# Mutating a minibinder against a DUF3303 protein

Our target is a DUF3303 domain-containing protein from the Terrabacteria group.

Target sequence: MIVHYMFQIHPDQKERAKDELRRLKTVVQKHGGRNFKYYASTTSGTPNRLFIYEIDKLAHFDTLSTDPDFRAVKLDSLYTDATGTTWAEVPL

Starting binder: DFEKVEELIRILERMAGNPGPGFISIIDVAIVLRIAFSAIMGSPELRKKYKDQFKKLLKDIYKSVMANPSDSPSVKEQFERMFKSMLKELDKQ

The two are predicted to dock like this:
């Protein structure tokens, strides 16, 4: 299953956002996340940043939410908008 | 399936019982709520068994999310829209 966060990062917060997303990556890895991707938009659209990873178990969300390192990630002041979703693979 | 919905409800109960600051908790709660809602509303048998329990849990989570000290009004607004939409669908049946 793919976890997909979408952000509208403030242009002047790009480096701080990258630092906080490294912290998020580290804690997500502790809780079964793998295959991390971080993309910037090439078309000046919204969202302007994608943070994507894979999980095998929904229990990921439970164990992640209780970790103090997850709560320590400070992204709220770095974006004007954010959302999240998940994707299931449909075999070709 | 009944076991997956039971797991999702337990996950939501634990997430709601451990309120954390920041947008990521709200976004993750919204993700799990959408997965559970889709599973429950996708089957007449799952609706019959879990609709009332899920509706109560949804209301409790909404109160907790709106009390969260997050400075992200856009994320809270998105959550409120999702909440109202889910409640409307749950109340149809």

Every structure and outcome here is a computed prediction, with nothing measured experimentally.

## Leucine 8 to alanine, phenylalanine 23 to methionine

In the binder's first helix, Leu8 rests on target Leu58. In its second, Phe23 meets target Phe7, Leu75, Tyr79 and Ala82.

Computed binding goes up, and this variant becomes our baseline. Ala8 only grazes Leu58, while Met23 lies against target Asp76 and Tyr79, keeping a backbone hydrogen bond to Asp76. Flexible methionine may fit more easily, but we cannot separate the two mutations.

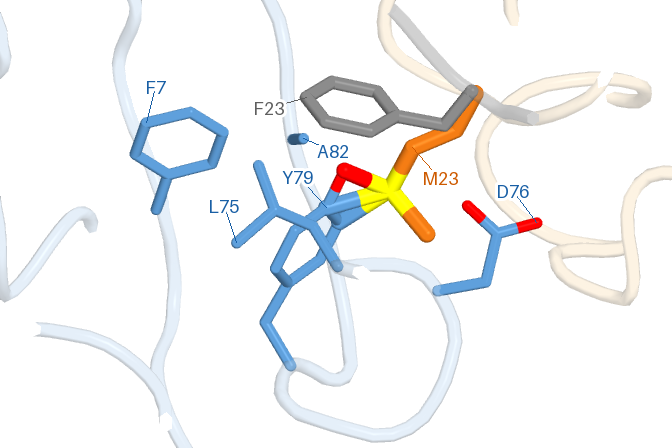
Phenylalanine 23 (gray) to methionine (orange), with target Phe7, Leu75, Asp76 and Tyr79 in blue. Each close-up shows one of several predicted models, with close polar atoms joined by dashes; the discussion ignores those that don't recur across predictions.

## Serine 25 to tyrosine, aspartate 28 to asparagine

Both sit in helix 2. Ser25 brushes target Phe70, and Asp28 touches target Tyr5 and Phe61, hydrogen-bonding to the tyrosine.

The pair raises computed binding, so we keep both. Tyr25 reaches target Ser65 and Phe70, and Asn28 preserves the hydrogen bond. Either the added packing or a neutral amide among aromatic rings could be helping.

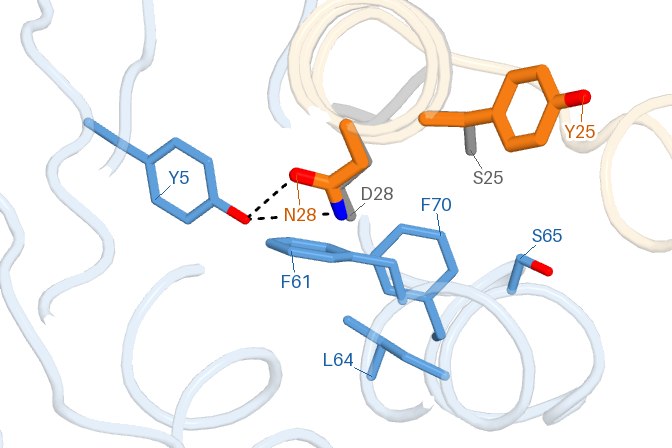
Serine 25 to tyrosine and aspartate 28 to asparagine, near target Tyr5, Phe61, Ser65 and Phe70.

## Asparagine 18, isoleucine 24 and isoleucine 27 to leucine, glutamine 78 to asparagine

The binder's loop residue Asn18 makes only glancing contact. Ile24 meets target Phe7, Phe70 and Leu75, Ile27 meets target Tyr5 and Ala82 through Gly84, and Gln78, in helix 4, hydrogen-bonds to target Asp81 and Ala82.

Computed binding hardly moves, and the baseline stays. Leu18 gains packing and binder Leu24 reaches the target's Leu24 and Val73, but the shorter Asn78 loses both hydrogen bonds. Gains and losses may cancel.

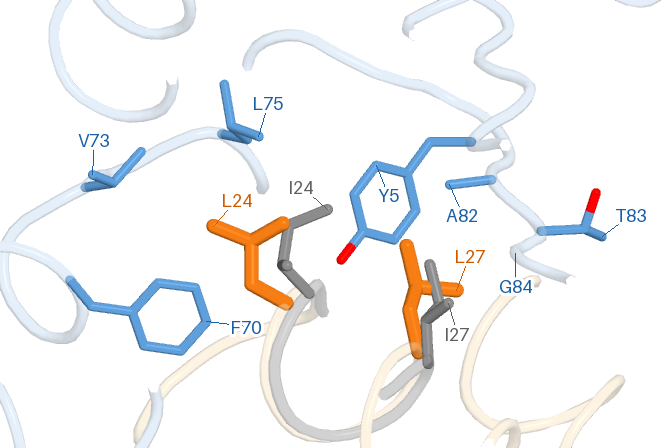
Isoleucines 24 and 27 to leucine, near target Tyr5, Phe70, Val73 and Leu75.

## Glycine 22 to threonine, isoleucine 27 to leucine

Gly22, in the loop before helix 2, skims target Asp76, while Ile27 lies along the target strand carrying Ala82.

We see essentially unchanged computed binding and keep neither. Thr22 makes only faint contacts, and Leu27 retains all its partners except target Gly84, suggesting that either isomer fits.

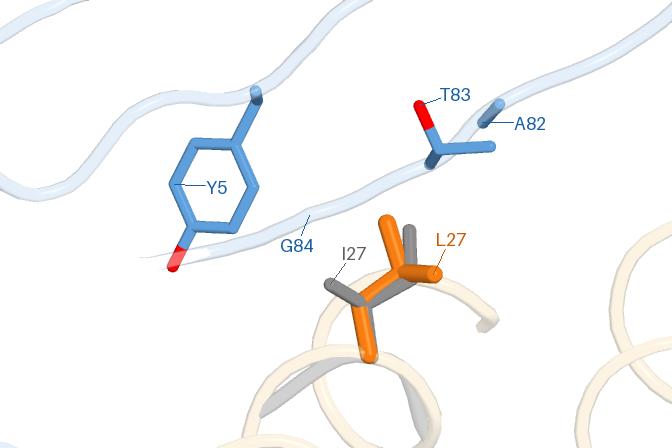
Isoleucine 27 to leucine, beside target Tyr5, Ala82, Thr83 and Gly84.

## Tyrosine 25 to arginine, valine 32 to tyrosine

Along helix 2, Tyr25 covers target Ser65 and Phe70, and Val32 touches target Leu58 and Phe61.

Computed binding drops sharply, so the baseline stands. Arg25 lands near target Arg71, where like charges probably repel. Tyr32 loses Phe61, so its bulk may also cost something.

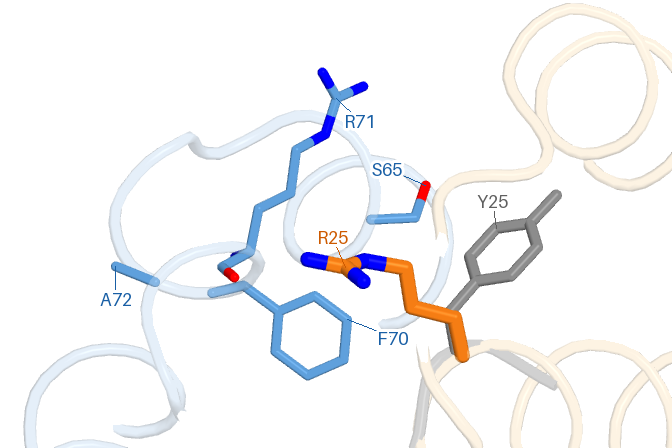
Tyrosine 25 to arginine, near target Ser65, Phe70 and Arg71.

## Asparagine 28 to arginine, isoleucine 35 to histidine

Asn28 holds the hydrogen bond to target Tyr5. Two turns along, Ile35 leans on target Leu58.

This variant goes far down in computed binding and is discarded. Arg28 trades Tyr5 for bonds to target Ser65 and the Phe61 backbone, and His35 bonds to target Thr86. Meanwhile, binder Met23 and Ile24 both leave target Phe7. New hydrogen bonds apparently fail to repay the disruption.

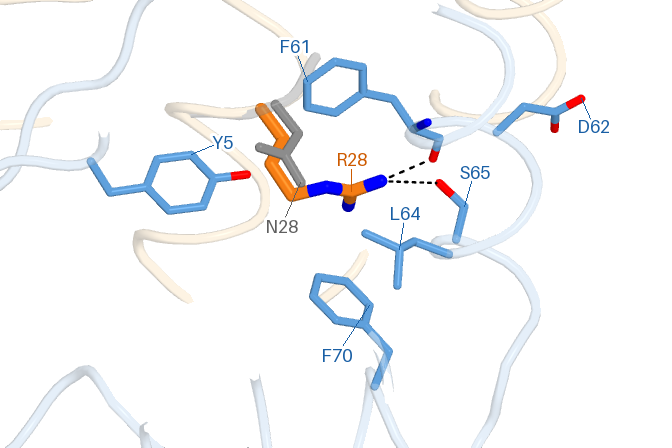
Asparagine 28 to arginine, among target Tyr5, Phe61, Leu64 and Ser65.

## Valine 32 to leucine, arginine 34 to lysine

Still in helix 2, Val32 contacts target Leu58 and Phe61, and Arg34 hydrogen-bonds to the backbone of target Gly84.

Computed binding stays about level, leaving the baseline in place. Leu32 keeps only Phe61, and Lys34 loses the bond, so those missing contacts seem dispensable.

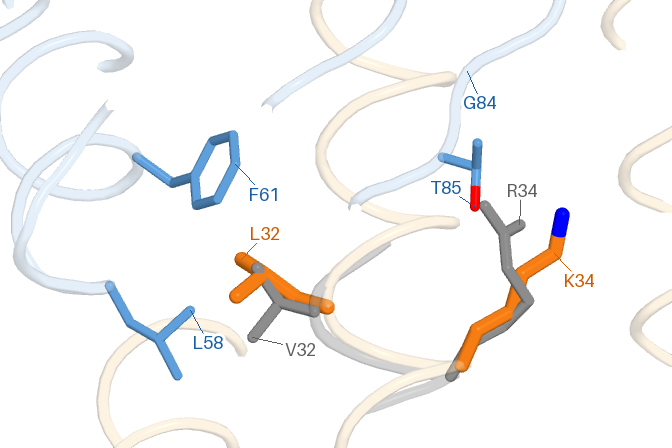
Valine 32 to leucine and arginine 34 to lysine, near target Leu58, Phe61 and Gly84.

## Arginine 14 to tyrosine, tyrosine 25 to asparagine, asparagine 28 to isoleucine, serine 70 to arginine

Arg14, in helix 1, forms a salt bridge with target Asp62. Tyr25 and Asn28 engage target Phe70 and Tyr5, and the loop residue Ser70 grazes target Asp76.

The fall in computed binding is large, and we keep nothing. The binder's placement is too uncertain to read contacts. Removing a charge, an aromatic ring and a hydrogen-bonding amide together may be too much.

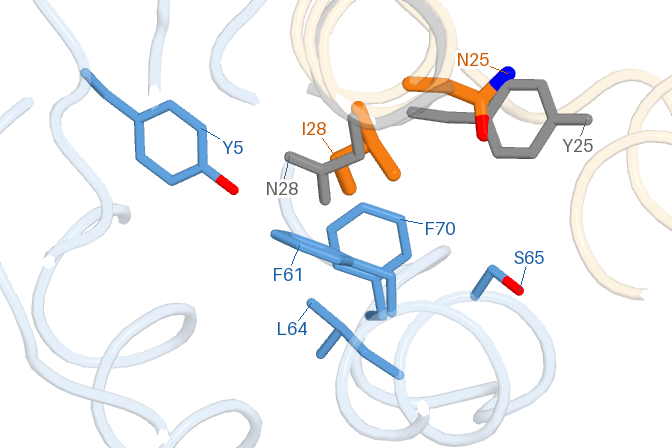
Tyrosine 25 to asparagine and asparagine 28 to isoleucine, with target Tyr5, Phe61 and Phe70.

## Isoleucine 27 to leucine, asparagine 28 to aspartate

These binder neighbors share target Tyr5, Ile27 through packing and Asn28 through its hydrogen bond.

Computed binding is about the same, so the baseline holds. Both interactions survive. Aspartate seems tolerable here, which cautions us against crediting the earlier gain to Asn28 alone.

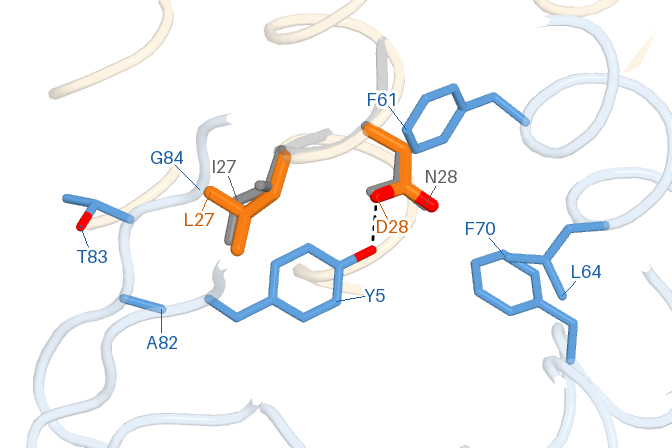
Isoleucine 27 to leucine and asparagine 28 to aspartate, near target Tyr5, Phe61 and Ala82.

## Glycine 22 to threonine, isoleucine 24 to leucine, valine 29 and lysine 55 to isoleucine

Gly22 scarcely reaches target Asp76, and Ile24 sits against target Phe7, Phe70 and Leu75. Val29 and Lys55, in helices 2 and 3, have no lasting target contact.

Up goes computed binding, and all four mutations enter the baseline. Thr22 meets target Lys74, while binder Leu24 nestles among target Leu24, Phe70, Val73 and Leu75. Neither brings a gain in the earlier combinations, so they may cooperate, or the new isoleucines may help indirectly through the binder's fold.

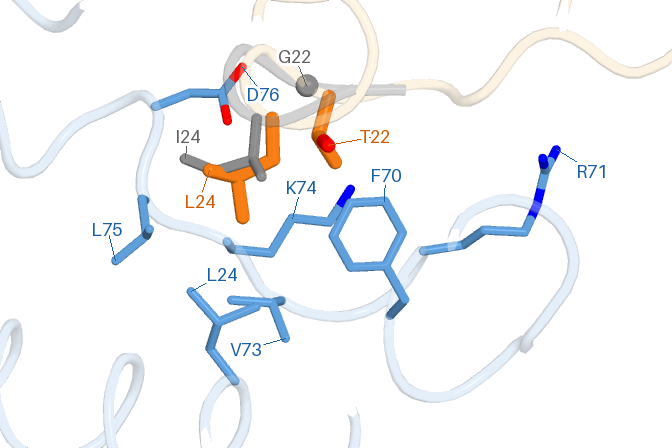
Glycine 22 to threonine and isoleucine 24 to leucine, near target Leu24, Phe70, Lys74 and Leu75.

## Asparagine 28 to aspartate, leucine 33 to methionine

Asn28 touches target Tyr5 and Phe61, whereas Leu33, in the same helix, makes no consistent target contact.

Computed binding goes down, and we drop both. Asp28 keeps its partners, but binder Met23 loses target Leu75 and Tyr79. The added charge or altered internal packing around Met33 could be responsible.

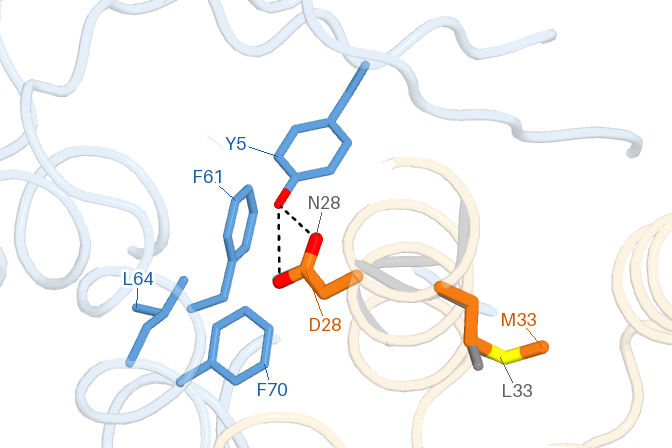
Asparagine 28 to aspartate and leucine 33 to methionine, with target Tyr5 and Phe61.

## Glutamate 7 to aspartate, alanine 8 to methionine, leucine 24 to tryptophan, isoleucine 31 to leucine

In helix 1, Glu7 and Ala8 skim target Leu58. In helix 2, binder Leu24 fills its hydrophobic pocket, and Ile31 touches target Phe61, Gly84 and Thr85.

Together they send computed binding far down, and none is kept. Met8 and Leu31 add contacts, while Trp24 exchanges target Val73 for Tyr5. Binder Asn28 stops packing against that tyrosine, so crowding by tryptophan is a plausible cause.

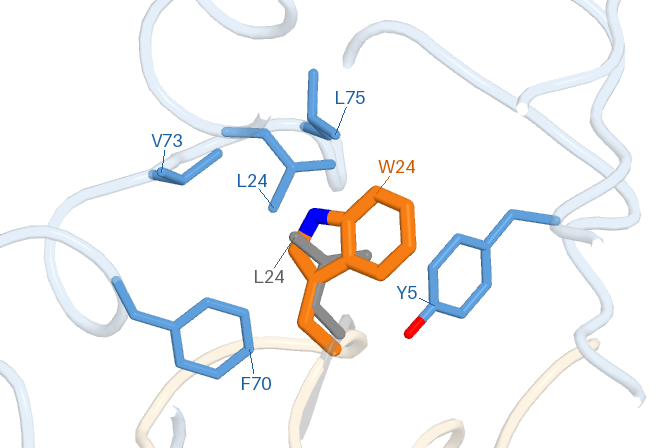
Leucine 24 to tryptophan, among target Tyr5, Leu24, Phe70 and Val73.

## Arginine 14, arginine 34 and glutamate 45 to lysine, serine 70 to alanine

Arg14 pairs with target Asp62, while Arg34 and Ser70 hydrogen-bond to target Gly84 and Asp76, respectively. Glu45, in helix 3, has no regular target partner.

There is little change in computed binding, and the baseline remains. Lys14 preserves the salt bridge. Both hydrogen bonds disappear, apparently at little cost.

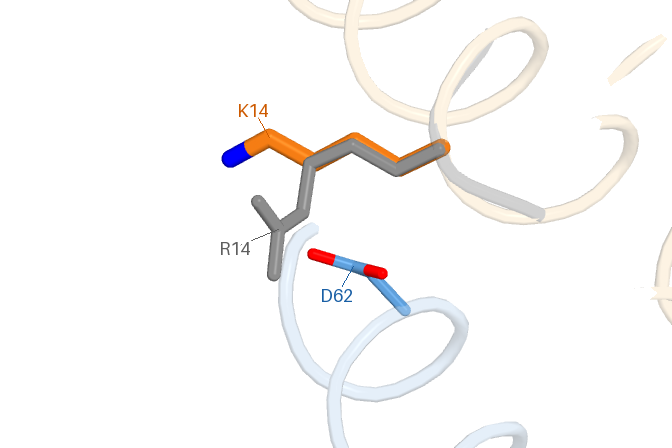
Arginine 14 to lysine, beside target Asp62.

## Leucine 24 to phenylalanine, serine 72 to tyrosine

Binder Leu24 occupies the pocket beside target Val73, and the loop residue Ser72 brushes target Asp76.

Computed binding falls steeply, so we keep the baseline. Tyr72 bonds to Asp76, but binder Met23 and Ser70 lose contacts there. Like tryptophan, Phe24 swaps target Val73 for Tyr5, hinting that rings fit poorly, though neither appears alone.

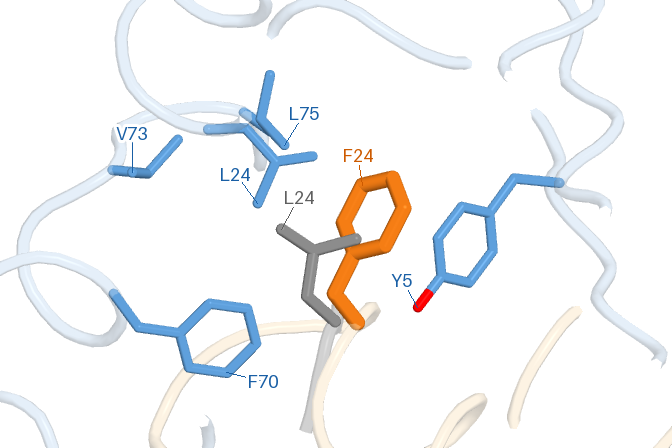
Leucine 24 to phenylalanine, among target Tyr5, Phe70, Val73 and Leu75.

## Arginine 14 to lysine, asparagine 18 to leucine

Arg14 bridges to target Asp62, and in this baseline Asn18 makes a backbone hydrogen bond to target Arg71.

The variant lowers computed binding and is set aside. The bridge survives and Leu18 meets target Ser65 and Thr66, but binder residues 18, 19 and 21 all release Arg71. Leu18 touches Arg71 in the earlier, neutral variant, so losing this anchor may explain the difference.

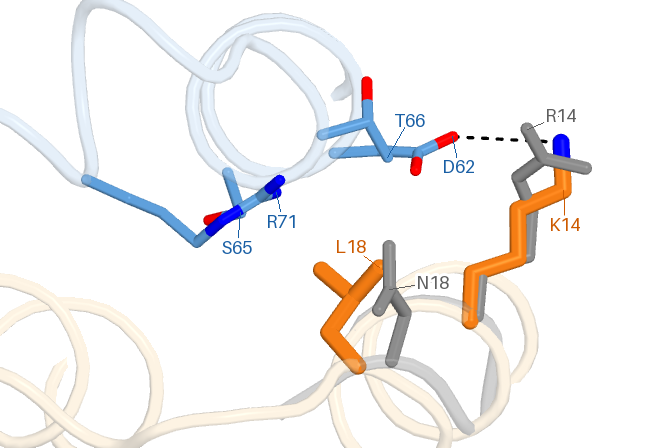
Arginine 14 to lysine and asparagine 18 to leucine, near target Asp62, Thr66 and Arg71.

## Arginine 14 to lysine, isoleucine 27 to leucine, asparagine 28 to aspartate, aspartate 71 to alanine

Arg14 engages target Asp62, Ile27 and Asn28 touch target Tyr5, and the binder's loop residue Asp71 grazes target Asp76.

Computed binding goes down a long way, and we stay with the baseline. The salt bridge and Tyr5 hydrogen bond persist, but binder Asn18 and Pro19 lose their bonds to target Arg71. The first three mutations each occur in neutral variants, so Ala71 or the combination may be at fault; the contacts cannot say which.

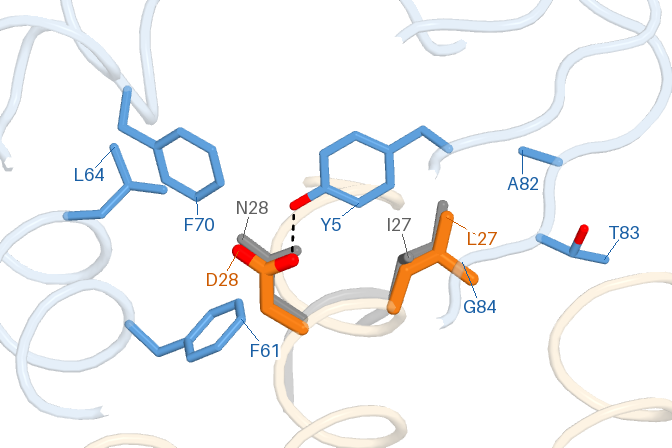
Isoleucine 27 to leucine and asparagine 28 to aspartate, with target Tyr5, Phe61, Ala82 and Thr83.

## What the predictions favor

The best design carries Ala8, Thr22, Met23, Leu24, Tyr25, Asn28, Ile29 and Ile55, and its computed binding is far above the start.

Final binder: DFEKVEEAIRILERMAGNPGPTMLYIINIAIVLRIAFSAIMGSPELRKKYKDQFIKLLKDIYKSVMANPSDSPSVKEQFERMFKSMLKELDKQ

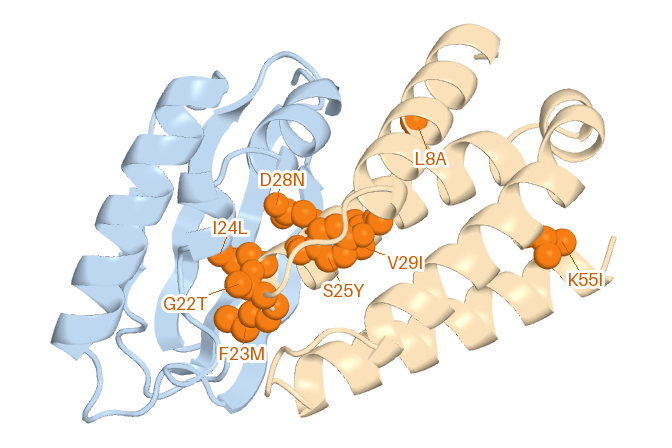
The final complex, with the target pale blue, the binder pale orange and mutated side chains as orange spheres.

The predictions favor a largely hydrophobic helix 2: flexible Met23 by target Tyr79, aliphatic Leu24 by target Val73, and Ile27, Ile31, Val32 and Ile35 continuing that face. Position 28 prefers a small polar partner for target Tyr5, with asparagine the safer choice.

Around that core, they favor a positive side chain at 14 facing target Asp62, a loop at 18 to 21 holding target Arg71, and polar Ser74 and Gln78 meeting target Asp81. They argue against aromatics at 24, positive charge at 25, and arginine or isoleucine at 28, though each warning comes from variants with several mutations.